# A nanobody against a Thermofilaceae DUF3194 domain-containing protein

Target: MSRPYFDGVVDLVLQYILKRVEEELPHDPSLQVAVSISMGEDWPYEFSIEVQLDSRVYDRERLEKTVNKIIEEAVKIAEKALREKGLAPLP

Starting nanobody, numbered sequentially along the chain: EVQLVESGGGLVQPGGSLRLSCAASGGTDTDYSMGWFRQAPGKEREFVAAIYMEGGITAYADSVKGRFTISADNSKNTAYLQMNSLKPEDTAVYYCAKLRSDGSSDWGQGTLVTVSS

Modelled complex:
Amino acid sequence: MSRPYFDGVVDLVLQYILKRVEEELPHDPSLQVAVSISMGEDWPYEFSIEVQLDSRVYDRERLEKTVNKIIEEAVKIAEKALREKGLAPLP
Amino acid sequence: EVQLVESGGGLVQPGGSLRLSCAASGGTDTDYSMGWFRQAPGKEREFVAAIYMEGGITAYADSVKGRFTISADNSKNTAYLQMNSLKPEDTAVYYCAKLRSDGSSDWGQGTLVTVSS
């Protein structure tokens, strides 16, 4: 059986990531962002978030710290949203 | 509640190009993203590209990076997806979406893109 599609969670997480990247690394037209969000097939549905940043303005250490911070935040948001939809164990 | 008007789909040969447009009903907020997702027959909907309307930051799935370009015209609440170097694997229904910070989203009805010889 196919797993339920998680539009509301993926959408929320994607918007959060874009907004937070802009807040942390503003005004950089060279910034490239690649995002991958995936969900497991069965309950409890596990999800993963990958974000890659490239910039000619910000150095790699800044980019790595920013990615790690935003992913950590996004995972918490996703877990909360999944619990509210009944798609993950309660804490 | 918000309507999204998509256009630009069609049939194109491999290596060709198409440009999709998505216009949202005239809201004034900029704390949202516009994006495209796609769904091929028998597959799950997948992220393609998005742009944060206030800041202009863009994001792409790895499978389209370098070939697709998303852009926006905030004065028209419109996003554009330029699709170049199209491959048969890009064949799908492309859905435009407006993604808000509160987790709500609006979706277009979808436009079919077919890449075939």

All structures and binding outcomes here are computed predictions rather than measurements.

## The CDR loops and the target's helix

Problem: Is the Ala59→Met variant, in the binder's CDR2, a weaker or stronger partner for the target?

Solution: Apparently neither, by prediction. Alanine contacts the target's Val33, and methionine adds its Leu14, Ile17, Leu18 and Val35. Lost packing by the binder's Tyr52 and Leu99 may offset that gain. The starting design remains the incumbent, the best so far.

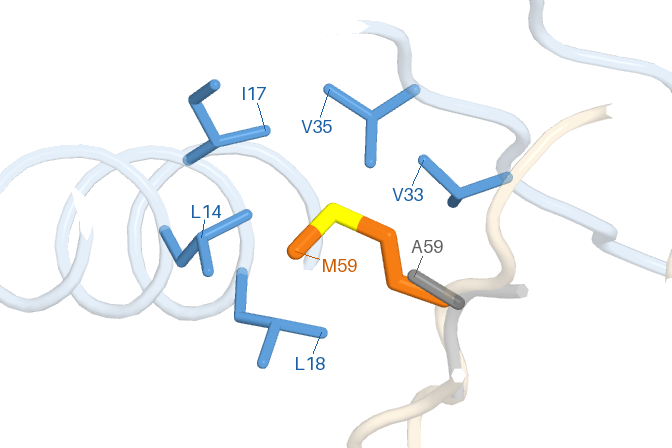
Ala59→Met near the target's Leu14, Ile17, Leu18, Val33 and Val35, with the old side chain gray, the new orange and target residues blue. Each close-up shows one of several predicted models, with close polar atoms joined by dashes; the text follows the consensus of the predictions, so the two can differ.

Problem: Keep, cut, or indifferent: Ser33→Met in CDR1 with Ile57→Arg in CDR2?

Solution: Cut; predicted binding worsens sharply. In the incumbent, Ser33 hydrogen-bonds to the target's Gln15 and Ile57 rests against its Glu22. The variant has no reliable bound structure, and this pair alone cannot show which mutation is responsible.

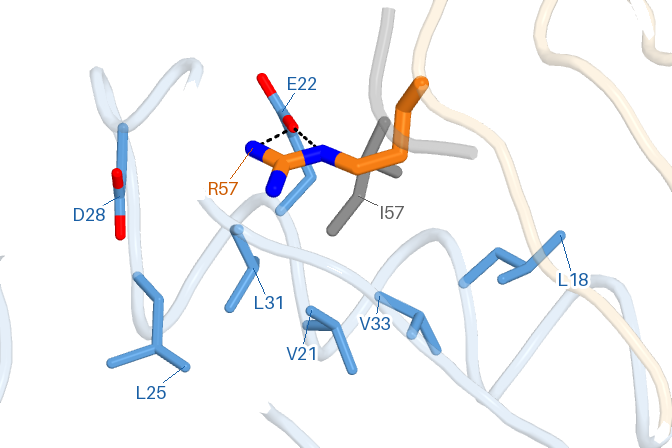
Ile57→Arg near the target's Leu18, Glu22, Asp28 and Leu31.

Problem: Which direction does binding move with Asp31→Leu in CDR1 and Ser101→Ile in CDR3?

Solution: Downward, in the model. The binder's residue 31 loses its salt bridge to the target's Lys19, while residue 101 trades a hydrogen bond to the target's Gln15 for packing against that lysine. Either polar loss could matter.

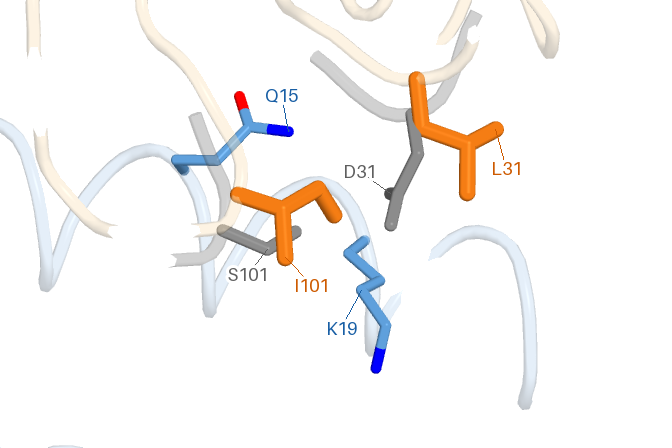
Asp31→Leu and Ser101→Ile near the target's Gln15 and Lys19.

Problem: Can Asp31→Glu be regarded as beneficial for engaging the target?

Solution: No, it is predicted to be inconsequential. Glutamate preserves both the packing and the salt bridge with the target's Lys19, suggesting that either acid can serve. Aspartate stays.

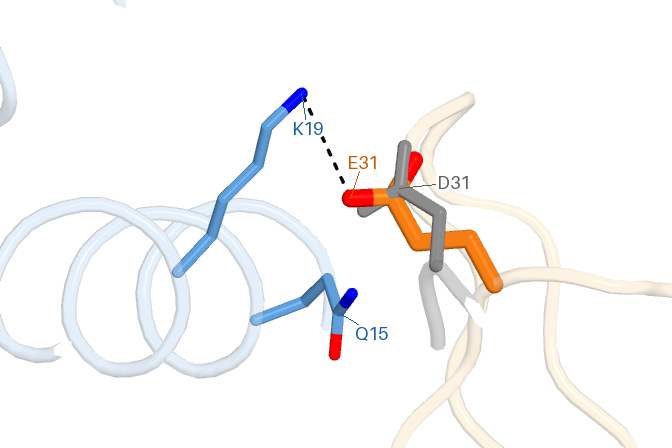
Asp31→Glu near the target's Gln15 and Lys19.

## CDR2 and CDR3

Problem: Does Ile57→Arg alone make a weaker or stronger partner?

Solution: Stronger, the model suggests, and it becomes the incumbent. Isoleucine only packs against the target's Glu22. Arginine forms a salt bridge with it, lies along the target's Leu18, Val21 and Leu31, and hydrogen-bonds to the target backbone at Asp28 and Leu31. A long chain with a positive tip seems suited to this mixed surface, which points to Ser33→Met as the liability in the earlier pair.

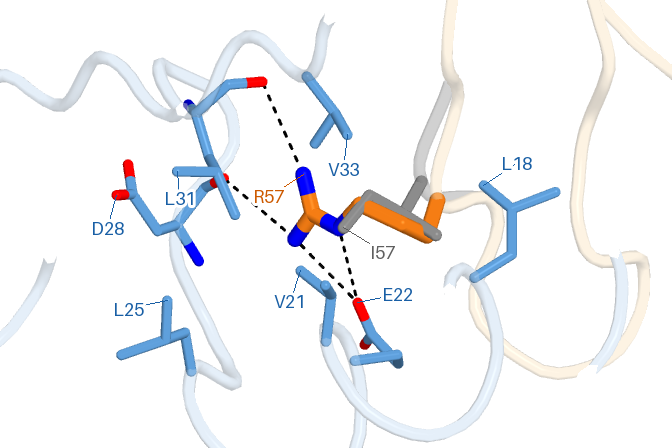
Ile57→Arg near the target's Leu18, Val21, Glu22, Asp28 and Leu31.

Problem: What is the call on Ala59→Met with Gly103→Arg in CDR3: keep, cut, or indifferent?

Solution: Keep; predicted binding improves, and both join Arg57 in the incumbent. Methionine again fills out the hydrophobic patch formed by the target's Leu14, Ile17, Leu18, Val33 and Val35. Gly103 only grazes the target, and Arg103 holds no consistent contact. Methionine is the tempting explanation, but it was neutral alone in the starting design, so neither mutation can claim the credit.

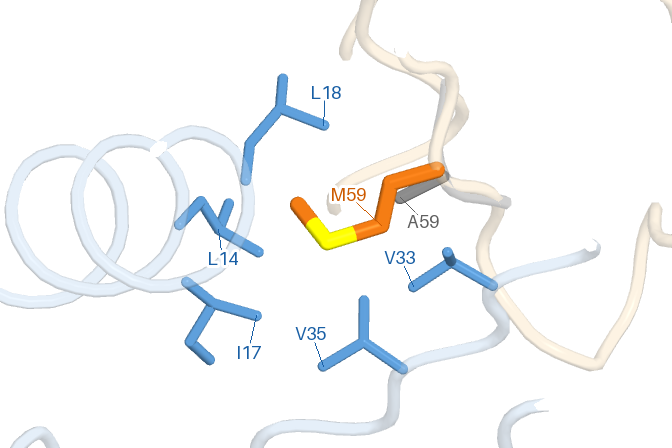
Ala59→Met near the target's Leu14, Ile17, Leu18, Val33 and Val35.

Problem: Which way does binding move with Arg57→Asn and Ser101→Ile?

Solution: Steeply downward, by prediction. Asparagine hydrogen-bonds to the target's Glu22 but gives up arginine's salt bridge, backbone bonds and hydrophobic reach. Ile101 packs against the target's Leu12 and Gln15, which serine only skims. Losing arginine is a plausible cause, though the effects are not separated.

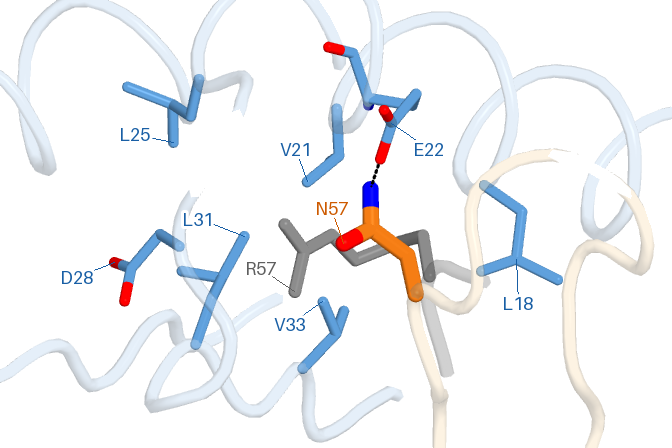
Arg57→Asn near the target's Leu18, Glu22, Leu25 and Asp28.

## Around the target's Lys19 and Glu22

Problem: Is Asp31→Trp beneficial for engaging the target?

Solution: No, it is predicted to be severely detrimental, and the model finds no dependable pose. A bulky neutral ring cannot replace aspartate's salt bridge to the target's Lys19. Together with the tolerated glutamate, this suggests that the position prefers an acid.

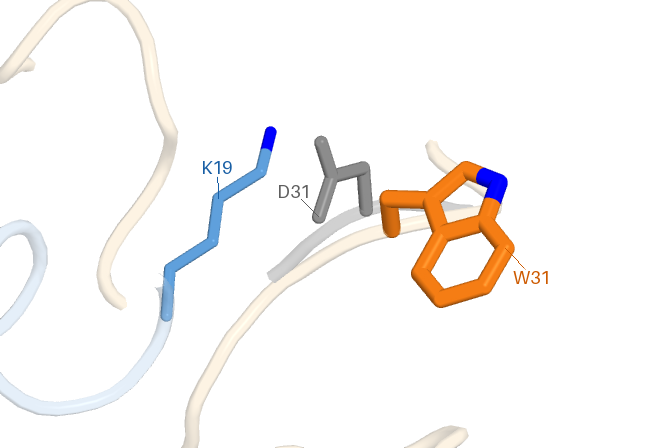
Asp31→Trp laid onto the incumbent's pose, near the target's Lys19.

Problem: Is the Ile51→Met variant, in CDR2, a weaker or stronger partner?

Solution: Neither, as modelled. Both side chains merely brush the target's Leu18, so the swap probably changes little at the interface. Isoleucine stays.

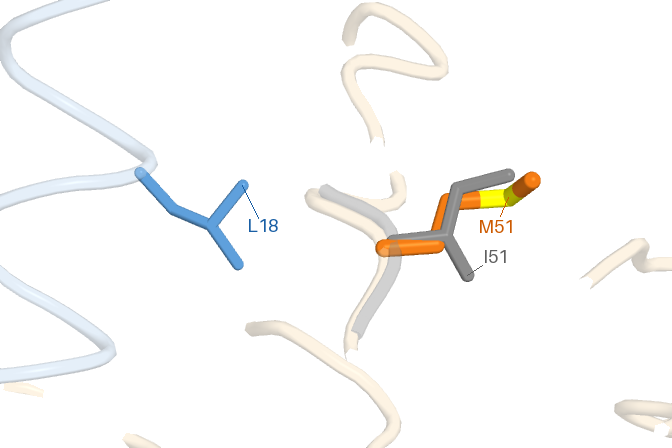
Ile51→Met near the target's Leu18.

Problem: Keep, cut, or indifferent: Arg57→Glu with Ser105→Tyr in CDR3?

Solution: Cut; predicted binding falls heavily, leaving no credible complex. Glutamate would put a negative charge beside the target's Glu22, while tyrosine replaces a small side chain hydrogen-bonded to the target's Asp11. Repulsion, crowding or both could be responsible.

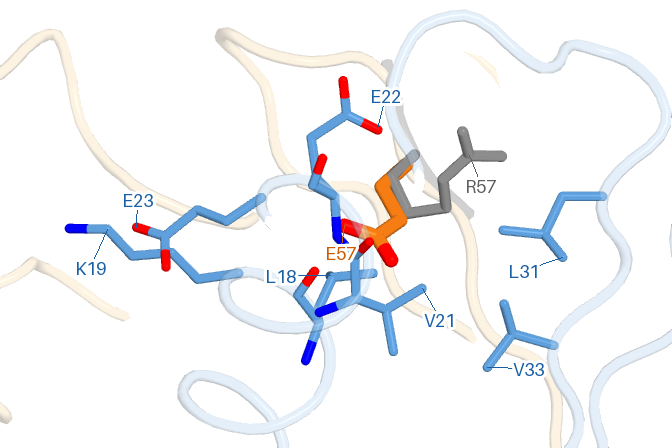
Arg57→Glu laid onto the incumbent's pose, near the target's Leu18, Lys19 and Glu22.

Problem: Which direction does binding take with Tyr52→Arg in CDR2?

Solution: Far downward, in the model. Tyrosine spans the target's Leu18, Lys19 and Glu22. Arginine retains only the lysine, a like charge, and the binder's Arg57 and Phe47 also lose contacts. The broad aromatic face seems to suit this stretch of helix better.

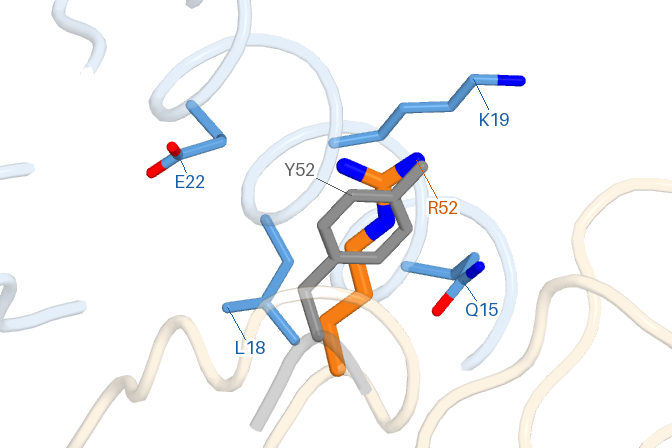
Tyr52→Arg near the target's Gln15, Leu18, Lys19 and Glu22.

## The helix near the target's Gln15

Problem: Can Ser33→Ala be regarded as beneficial?

Solution: No, it is computed to be detrimental. Removing the hydroxyl removes the hydrogen bond to the target's Gln15, leaving a glancing contact with its Leu18. The binder's Tyr52 and Arg57 lose contacts too. A small polar residue appears to fit best, consistent with the methionine result.

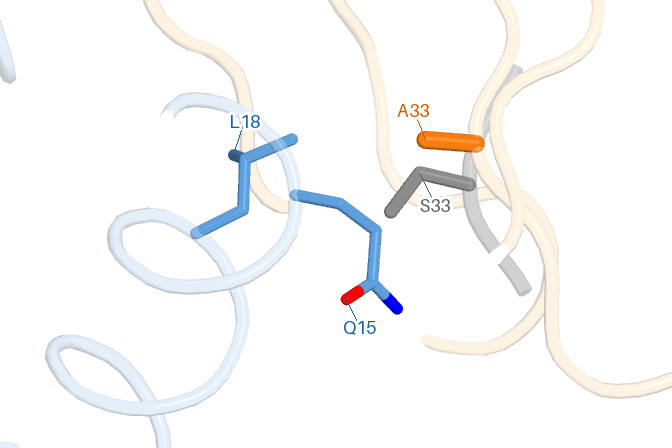
Ser33→Ala near the target's Gln15 and Leu18.

Problem: Does Arg100→Tyr in CDR3 give a weaker or stronger partner?

Solution: Apparently neither, by prediction. Arginine hardly reaches the target's Gln15, and tyrosine only skims that residue and the target's Leu12. The position seems peripheral, and arginine stays.

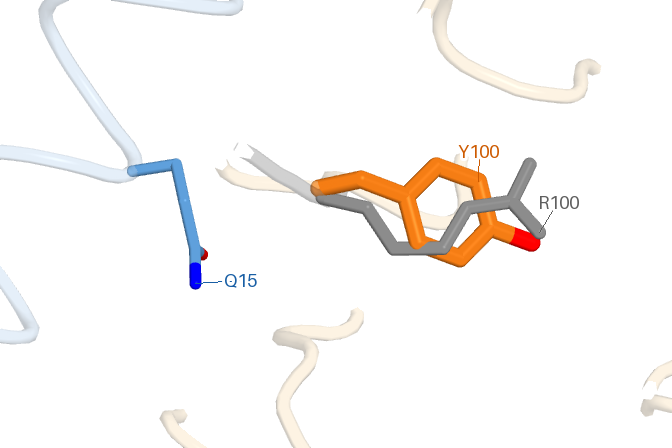
Arg100→Tyr near the target's Gln15.

## CDR2 and Leu99 of CDR3

Problem: What is the call on Arg57→Tyr: keep, cut, or indifferent?

Solution: Cut; predicted binding is much worse. The pose shifts, and tyrosine lands against the target's Lys85, abandoning arginine's network around the target's Glu22. Bulk apparently cannot substitute for a flexible, positively charged hydrogen-bond donor.

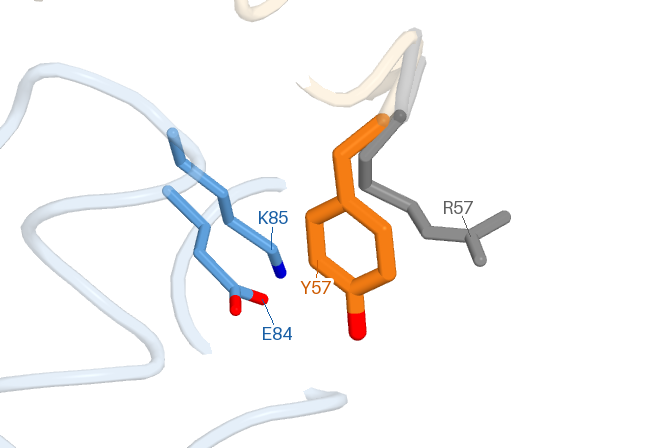
Arg57→Tyr near the target's Glu84 and Lys85, with the old binder laid onto the new pose.

Problem: Which way does binding move with Leu99→Gly?

Solution: Sharply downward, by prediction, with no trustworthy docked structure. Leucine packs against the target's Gln15. Glycine removes that side chain and may also loosen CDR3.

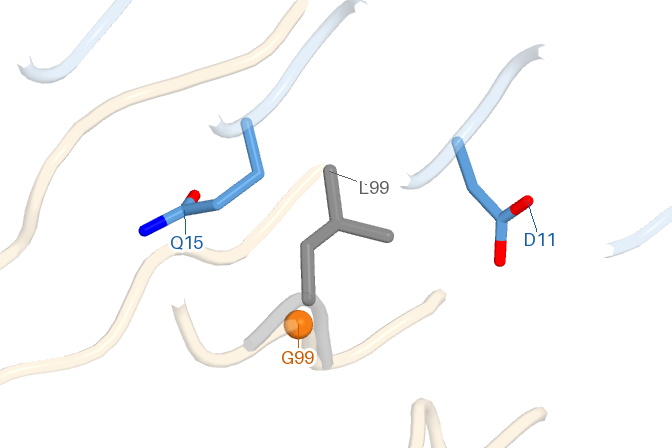
Leu99→Gly laid onto the incumbent's pose, near the target's Asp11 and Gln15.

Problem: Is Gly55→Lys in CDR2 beneficial for engaging the target?

Solution: Yes, it is predicted to be beneficial, and it joins the incumbent. Glycine scarcely meets the target's Glu22, whereas lysine packs against it. No salt bridge appears, but extra positive charge near that acid may help, even though the binder's Arg57 and Lys65 shed some contacts.

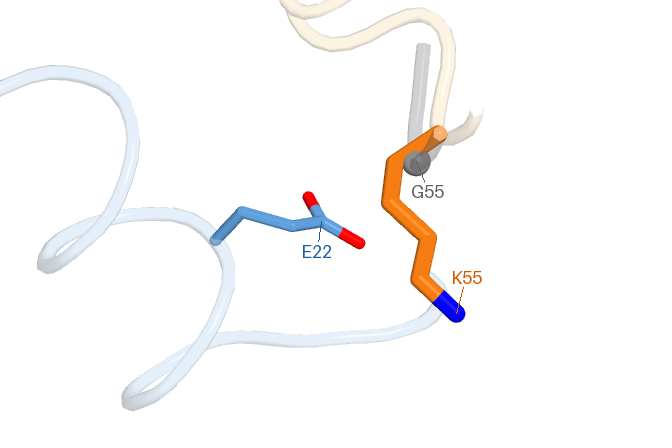
Gly55→Lys near the target's Glu22.

Problem: Do Thr58→Lys in CDR2 and Leu99→Asn together make a weaker or stronger partner?

Solution: Far weaker, the model suggests, and no convincing pose emerges. Thr58 lies at the fringe of the target's Leu18 and Val33, while Leu99 rests on its Gln15. Losing leucine's packing would fit the glycine result, but lysine may contribute too.

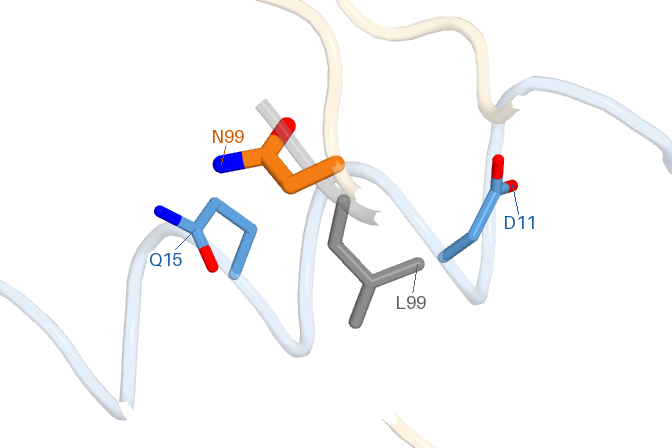
Leu99→Asn laid onto the incumbent's pose, near the target's Asp11 and Gln15.

## What the target wants

The best design carries Gly55→Lys, Ile57→Arg, Ala59→Met and Gly103→Arg. It has a confidently modelled interface and is predicted to bind far better than the start.

Its sequence: EVQLVESGGGLVQPGGSLRLSCAASGGTDTDYSMGWFRQAPGKEREFVAAIYMEKGRTMYADSVKGRFTISADNSKNTAYLQMNSLKPEDTAVYYCAKLRSDRSSDWGQGTLVTVSS

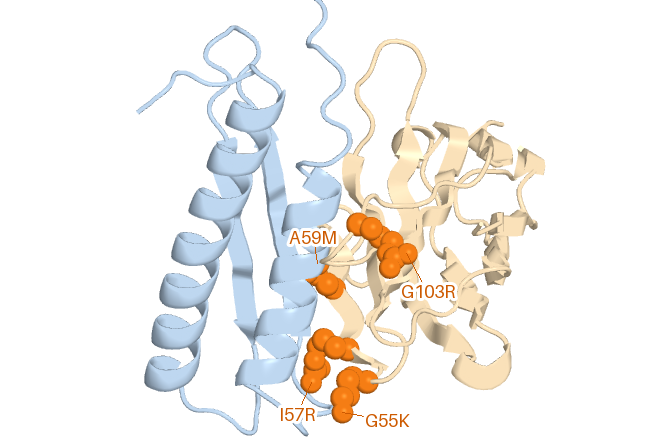
The whole final complex, with the target pale blue, the binder pale orange and side chains that differ from the start as orange spheres.

The predictions favor long, positive binder side chains around the target's Glu22: arginine at 57, which also reaches the target backbone, and lysine at 55. Along the same helix they favor an acid at 31 for the target's Lys19, tyrosine at 52 across its Leu18, Lys19 and Glu22, and serine at 33 and leucine at 99 for its Gln15.

The binder's Met59, Phe37 and Phe47 cover the hydrophobic patch around the target's Leu14, although methionine's own benefit is unproven. Other modelled contacts were never tested singly: the binder's Tyr60 pairs backbones with the target's strand at Val33 and Val35, its Ser105 and Trp107 meet the target's Asp11, and its Glu44 forms a salt bridge with the target's Arg3.

The predictions argue against removing the binder's acid at 31, hydroxyl at 33, ring at 52 or leucine at 99, and against replacing Arg57 with tyrosine or, less certainly, asparagine or glutamate. The swaps at peripheral positions 51 and 100 offer no expected gain.